A helical minibinder against a sigma-70 family factor

The target was a sigma-70 family RNA polymerase sigma factor from the Terrabacteria group, possibly a single domain of it. Sigma factors direct bacterial RNA polymerase to promoters.

Target sequence: MNDAEYAQVVVMFEELASLPGGDARCERLRTQLIESCLPLTRHIALRYRGRGQAHEDLVQAASVGLVSAVNRFDLAKGKDFLAFAIPTMMGEVRKHFRDRGWD

Starting binder, 91 residues: GTTILQQLEYLFGETLEALKPYGEAQRQFRALIKAFKKKYDLEAMTEEEVYEKGVVFLISSSRFFKANGKDKAADIVFEALDAFIRFYEAR

Computed backbone of the complex, before any changes:
């Protein structure tokens, strides 16, 4: 992800943090954040290709991690969103394989 | 023990070696590392900051290679990312 693309993600988190809980714009922003990061779910899923799991199932596992990261990320703690999200998404994919009994 | 920065540097070296059969990708990854080190004073960062910058650098580099049709290089860099995350989580 280039600096300009990531700057847009940061701006969206700043906007999300500025809204009261339950504001209808929150769900729009979360959807936009998830959509902006969907190529990451596919990139991660491709790394695990050909290991007995369908591509769509791997994308879904990575997407569970992405949604979790978007919902849990706290901009006020000063952390980098991708630094939080990438391990979370990869963890969900690894969990997917563990739940299937893979080594 | 091994610091986060020491591990990142080790993985850069291992990844460059693994890229040896893919000479253009190896040269490109070396240039990406040089730019990364020029952008950030990693020696002055906390271990957590080094981890965060390293994760973002590695995923971005893997995606760069994928976008440029270098699938094997993208996979090799992704392996470094996975190893880096696992190292950090095991500490």
């Amino acid at each position: 992800m280039n600096d300009a693309e990531y700057a847009q993600v940061v701006v969206m988190f700043e906007e999300l943090a500025s809204l009261p809980g339950g504001d209808a714009r929150c769900e729009r922003l979360r959807t936009q954040l998830i959509e902006s990061c969907l190529p990451l779910t596919r990139h991660i899923a491709l790394r695990y290709r050909g290991r007995g799991q369908a591509h769509e199932d791997l994308v879904q596992a990575a997407s569970v991690g992405l949604v979790s990261a978007v919902n849990r990320f706290d901009l006020a703690k000063g952390k980098d969103f991708l630094a939080f999200a990438i391990p979370t998404m990869m963890g969900e994919v690894r969990k997917h394989f563990r739940d299937r009994g893979w080594d | 023990g091994t610091t986060i920065l020491q591990q990142l540097e080790y993985l850069f070296g291992e990844t460059l070696e693994a890229l040896k059969p893919y000479g253009e990708a190896q040269r490109q990854f070396r240039a990406l590392i040089k730019a990364f080190k020029k952008k950030y004073d990693l020696e002055a960062m906390t271990e957590e900051e080094v981890y965060e910058k390293g994760v973002v650098f590695l995923i971005s580099s893997s995606r760069f290679f994928k976008a440029n049709g270098k699938d094997k290089a993208a996979d090799i860099v992704f392996e470094a990312l996975d190893a880096f995350i696992r190292f950090y989580e095991a500490r």

The site was mostly helical. It combined nonpolar target residues (L40, I44, A83, I86, P87, M90) with H43, Y48 and the basic R47, R49, K79 and R94. The binder faced it mainly with helices 3 and 4.

All structures and effects on binding came from computation, and none was measured. Each step mutated the best binder so far, called the reference, and was compared with it.

Step 1. V56D with D75Q made the binder stick far less tightly in the prediction. In helix 3, V56 had rested against target L82 and A83, while D75 in helix 4 had formed a salt bridge with target R49. The mutant could not be placed reliably. Charging a nonpolar contact and neutralizing an ion pair were both plausible costs. The starting binder remained the reference.

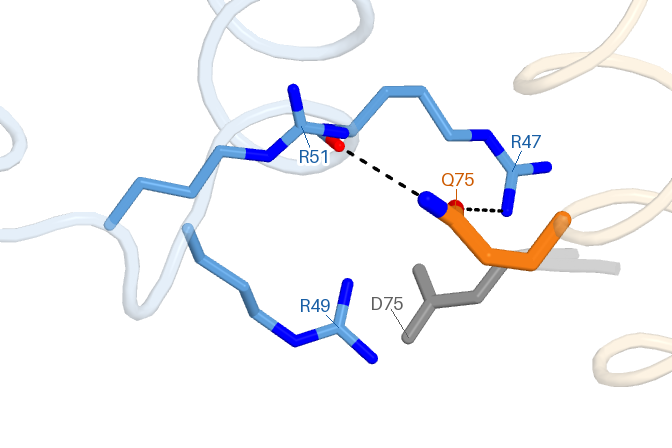
D75Q near target R47, R49 and R51, with the old side chain gray, the new one orange and target residues blue. Each close-up shows one of several predicted models, with close polar atoms joined by dashes; only those that persist from model to model count as bonds in the text.

Step 2. For L81E, the computed effect on binding was strongly unfavorable. This helix 4 leucine had lain against target I86 and M90, and with glutamate no dependable binding arrangement emerged. Burying a carboxylate there probably cost hydration that the nonpolar surface could not repay. The mutation was dropped.

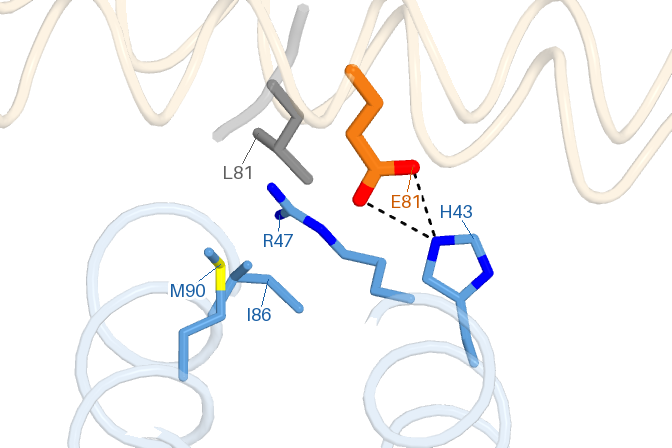
L81E with target H43, R47, I86 and M90.

Step 3. Given R63E and I85V, the binder was expected to bind better. In helix 3, R63 had touched target L40 and H43; glutamate kept H43 and hydrogen-bonded to the backbone of target M1. In helix 4, valine retained the isoleucine's contacts with target P87 and M90. Binder D71 gained a backbone hydrogen bond to target R47, while binder F78 left target H43 and binder E79 left R47. Less positive charge near a basic site may have helped, but neither mutation was tested alone. Both entered the reference.

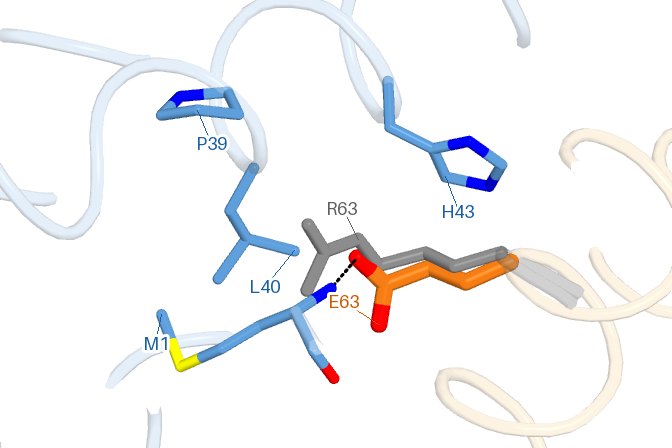
R63E with target M1, P39, L40 and H43.

Step 4. In the model, E79D with L81T appeared to leave the binder worse at binding. E79, in helix 4, had by now paired with target R51, but the shorter aspartate found no lasting partner. T81 only grazed target M90, and binder I59 and V85 lost target L40 and M90, respectively. Shorter reach and looser packing could each have contributed. Neither mutation was kept.

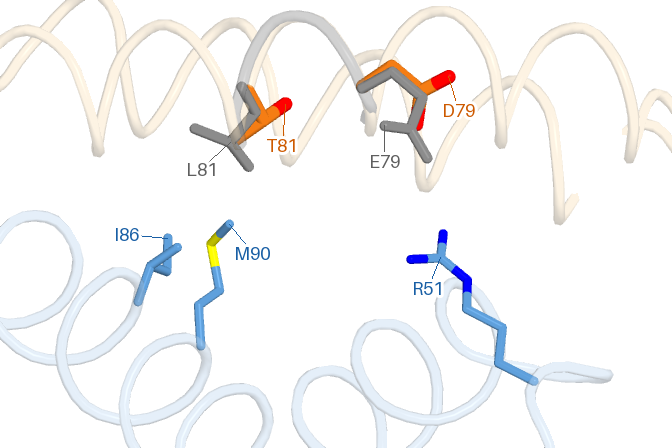
L81T and E79D with target R51, I86 and M90.

Step 5. Put simply, E63W with K66Y left predicted binding about as before. Tryptophan exchanged the backbone hydrogen bond for packing against target M1 and P39, still touching H43. Tyrosine, also in helix 3, added target L46 to the lysine's H43 contact. Binder A74 met target R47 as binder D71 lost its bond there. The extra aromatic surface brought no evident net benefit, and the reference stood.

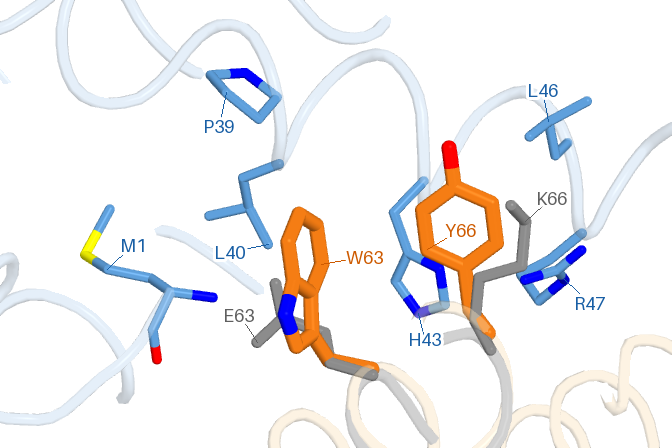
E63W and K66Y with target M1, P39, L40, H43, L46 and R47.

Step 6. The modelled effect of S62H with E63L was strongly unfavorable. Histidine preserved the helix 3 serine's hydrogen bond to target H43, but leucine lost target M1 and scarcely reached H43. Binder I59, D71 and D75 lost their links to target L40, R47 and R49, respectively. The larger residue at 62 may have pried the surfaces apart, although its share was not isolated. Both were discarded.

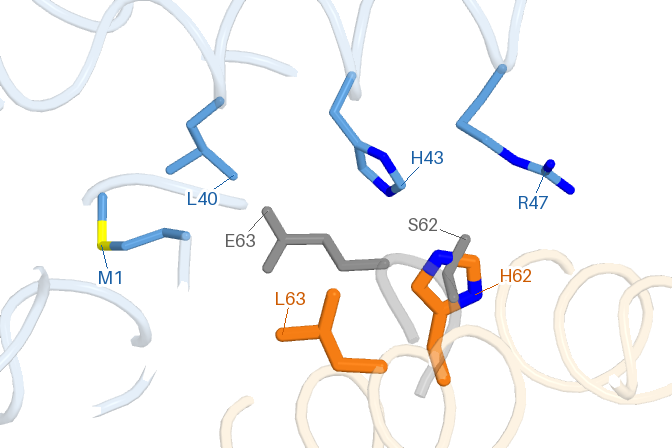
S62H and E63L with target M1, L40, H43 and R47.

Step 7. With E48D, the binder was expected to bind much the same. The helix 3 glutamate had formed a salt bridge with target K79, whereas aspartate held no persistent contact. That bridge seemed to contribute little, as is common for ion pairs exposed to water. E48 stayed.

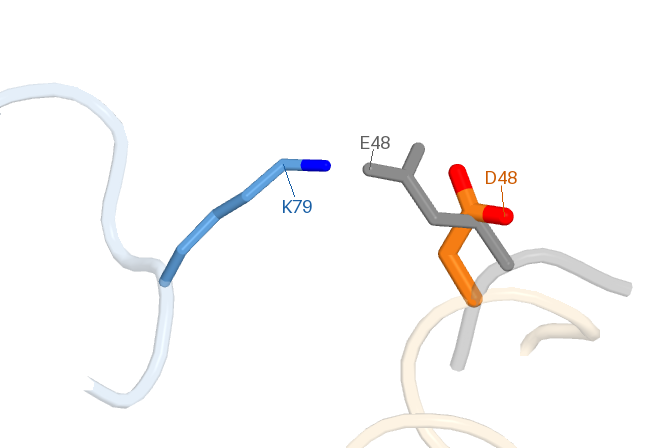
E48D with target K79.

Step 8. In the model, L81I with V85L left the binder much worse at binding. L81 had touched target M90, and V85 target P87 and M90; the mutant had no trustworthy placement. Both mutations preserved hydrophobicity, so shape was the likelier problem, whether the altered branching at 81 or the longer reach at 85. The reference was unchanged.

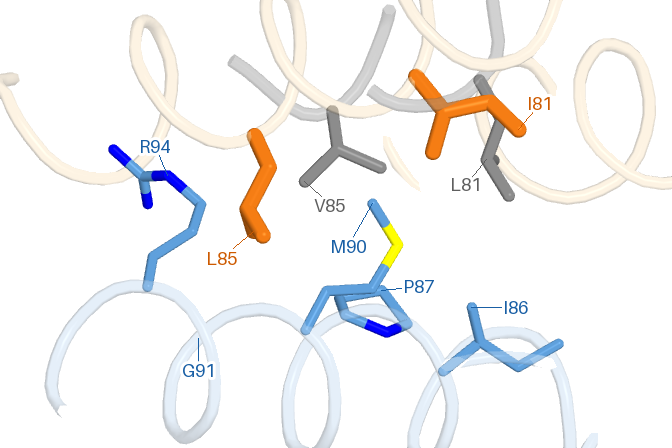
V85L and L81I with target I86, P87, M90, G91 and R94.

Step 9. E63T made the binder stick about as tightly as before in the prediction. Threonine still touched target H43 but gave up the hydrogen bond to target M1. That bond therefore seemed dispensable, which weakened it as an explanation for step 3. E63 was retained.

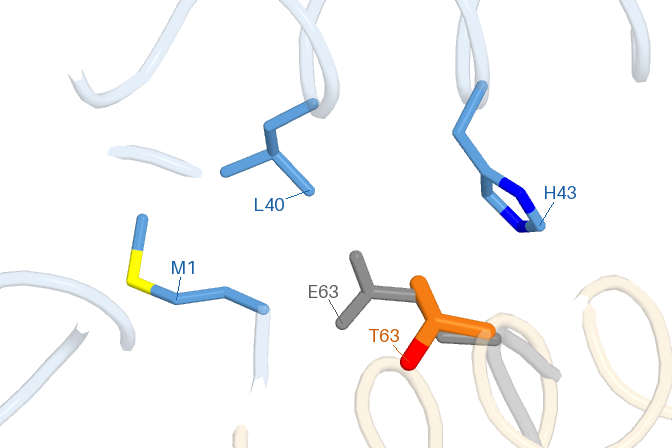
E63T with target M1, L40 and H43.

Step 10. For E52Q with V85D, the computed effect was unfavorable. In helix 3, glutamine kept the glutamate's contact with target A83 but lost K79. D85 abandoned target P87 and M90 for a salt bridge with R94, and binder D71 paired with target R49. The new ion pairs apparently did not make up for the lost packing, and neither mutation was adopted.

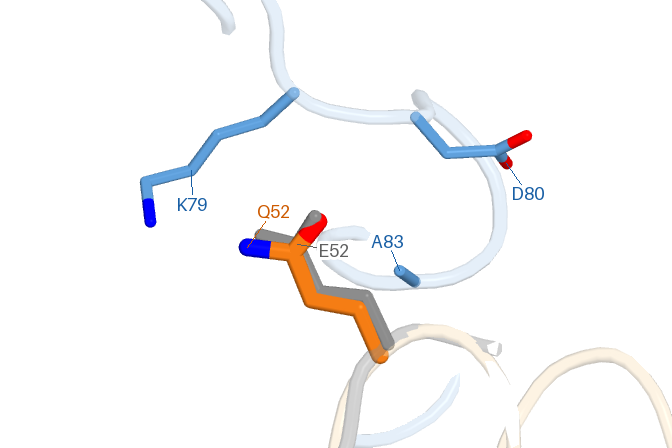
E52Q with target K79, D80 and A83.

Step 11. Given D75W, the binder was expected to bind far worse. In the reference, the aspartate formed salt bridges with target R47 and R49; tryptophan merely lay against R47. Binder E63 gained target L40, but binder V55, I59 and D71 lost target P87, L40 and R47, respectively. Lost charge pairing, added bulk or both probably unsettled the interface. D75 stayed.

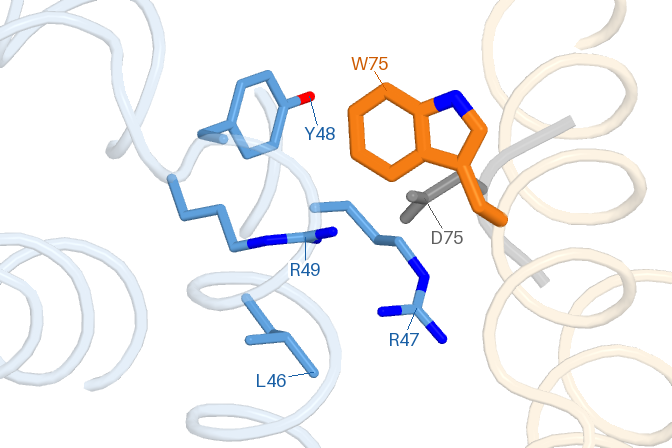
D75W with target L46, R47, Y48 and R49.

Step 12. In the model, E52N appeared to leave the binder no better or worse. Asparagine kept target A83 and lost K79, while binder V56 picked up target D80. The charge at 52 thus seemed unnecessary, which pointed to V85D as the likelier cost in step 10. The reference stood.

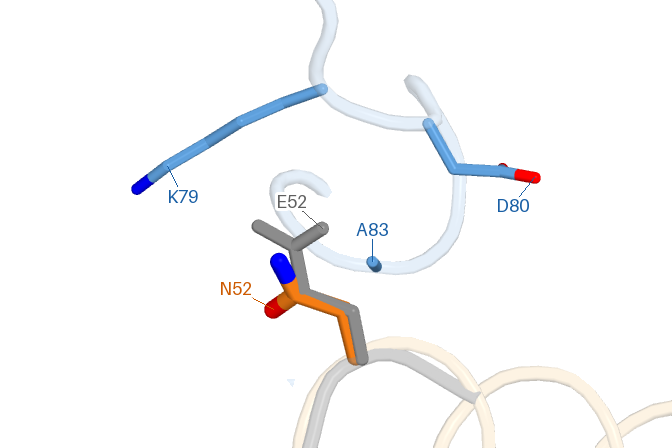
E52N with target K79, D80 and A83.

Step 13. Put simply, I59Q with F78Q made predicted binding far weaker. I59, in helix 3, had covered target L40 and I86, and F78, in helix 4, had nestled among target I44, R47, Y48 and M90. No convincing complex was obtained. Flexible amides probably substituted poorly for this nonpolar packing, though the two effects could not be separated. Both were dropped.

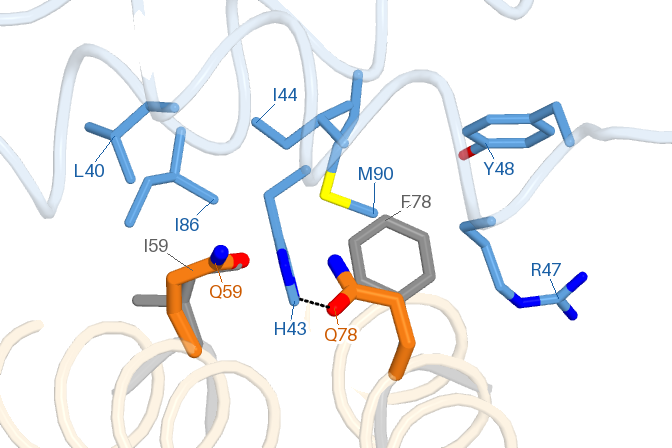
F78Q and I59Q with target L40, H43, I44, R47, Y48, I86 and M90.

Step 14. For F78H, the computed effect on binding was roughly neutral. Histidine lost target I44 but stayed against R47, Y48 and M90, and added a hydrogen bond to Y48. Some polarity was evidently tolerable here, perhaps because the flat ring was preserved. F78 was kept.

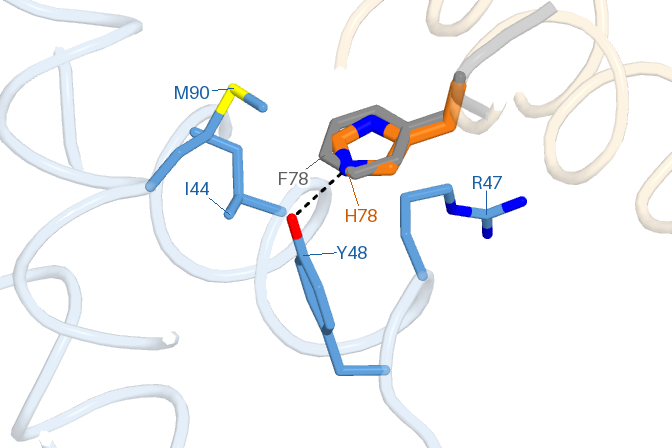
F78H with target I44, R47, Y48 and M90.

Step 15. With D75F, the binder was expected to bind far worse. Like tryptophan, phenylalanine leaned on target R47 in place of the salt bridges to R47 and R49. This time no other contacts were lost, which strengthened the inference that the carboxylate itself mattered. The mutation was discarded.

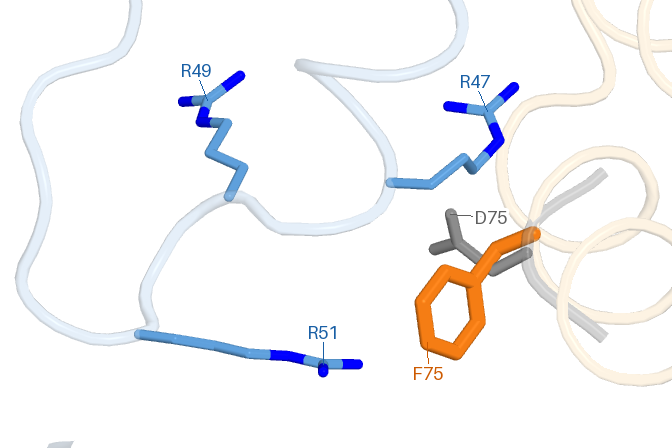
D75F with target R47, R49 and R51.

Step 16. In the model, E48A left binding essentially unchanged. Alanine removed both the charge and the salt bridge to target K79, without finding another partner. As in step 7, this ion pair appeared expendable. The reference kept E48.

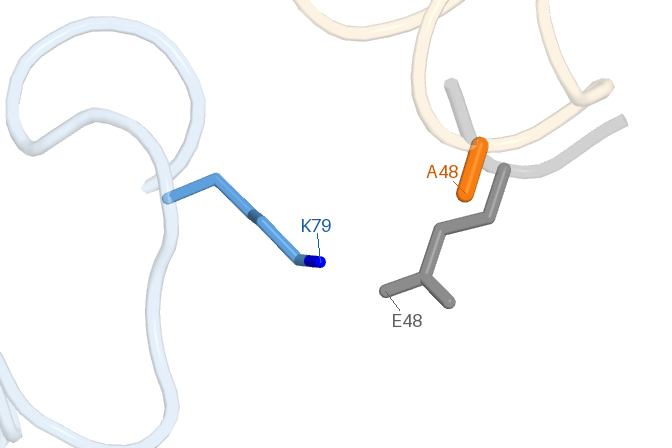
E48A with target K79.

Step 17. K66E made the binder stick more tightly in the prediction. Lysine had simply rested on target H43. Glutamate kept that contact, hydrogen-bonded to H43 and formed a salt bridge with target R47. Placing a complementary charge beside the arginine apparently outweighed the loss of the binder D71 bond to R47 and of binder V85 packing on target M90. K66E joined the reference.

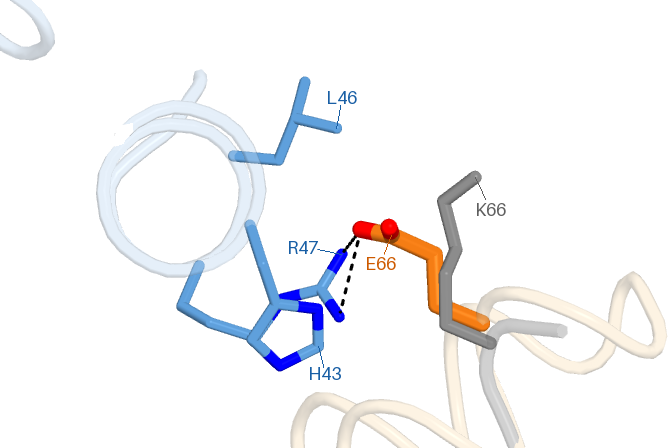
K66E with target H43, L46 and R47.

Step 18. The modelled effect of E52I with S62M was strongly unfavorable. Residue 52 moved from target A83 to D80, and methionine replaced the serine's hydrogen bond to target H43 with packing on H43 and R47. The binder shifted, its K39 and Y40 reaching target D3 and its Y51 reaching A83. Meanwhile binder V55, V56 and F78 lost target I86, A83 and I44, respectively. Crowding at 62 would fit step 6, but was again not isolated. Neither mutation was kept.

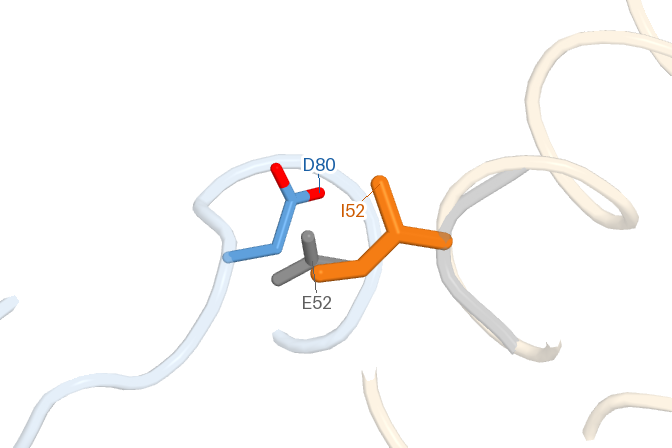
E52I with target D80, the old binder superimposed on the new pose.

The best design came from step 17 and carried R63E, K66E and I85V. It was predicted to bind far better than the starting binder, with a confidently modelled interface.

Final binder: GTTILQQLEYLFGETLEALKPYGEAQRQFRALIKAFKKKYDLEAMTEEEVYEKGVVFLISSSEFFEANGKDKAADIVFEALDAFVRFYEAR

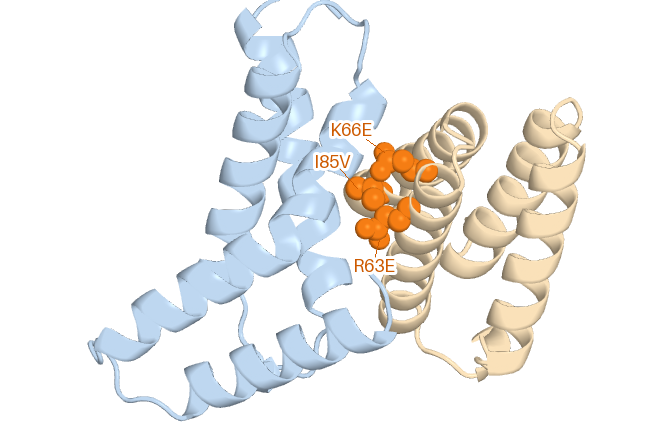
The whole final complex, with the target pale blue, the binder pale orange and side chains that differ from the start as orange spheres.

The predictions favored a closely fitted nonpolar center bordered by acids. Binder V55, V56 and I59 covered target L40, A83 and I86, while L81 and V85 met target M90 and P87. Leucine suited 81 best among the residues tried, and 78 accepted either a phenylalanine or a histidine ring against target R47, Y48 and M90. Around this center, the predictions favored aspartate at 75 for target R47 and R49, and glutamate at 66 for target H43 and R47. Binder D82 and E89 paired with target R94 but were never varied. Positions 48, 52 and 63 tolerated some substitutions.

The clearest changes to avoid were a charge at 81 and an aromatic residue at 75. Mutations made only in pairs also argued, less firmly, against enlarging S62, putting polar residues at 56, 59 or 85, and reshaping the aliphatic side chains at 81 and 85.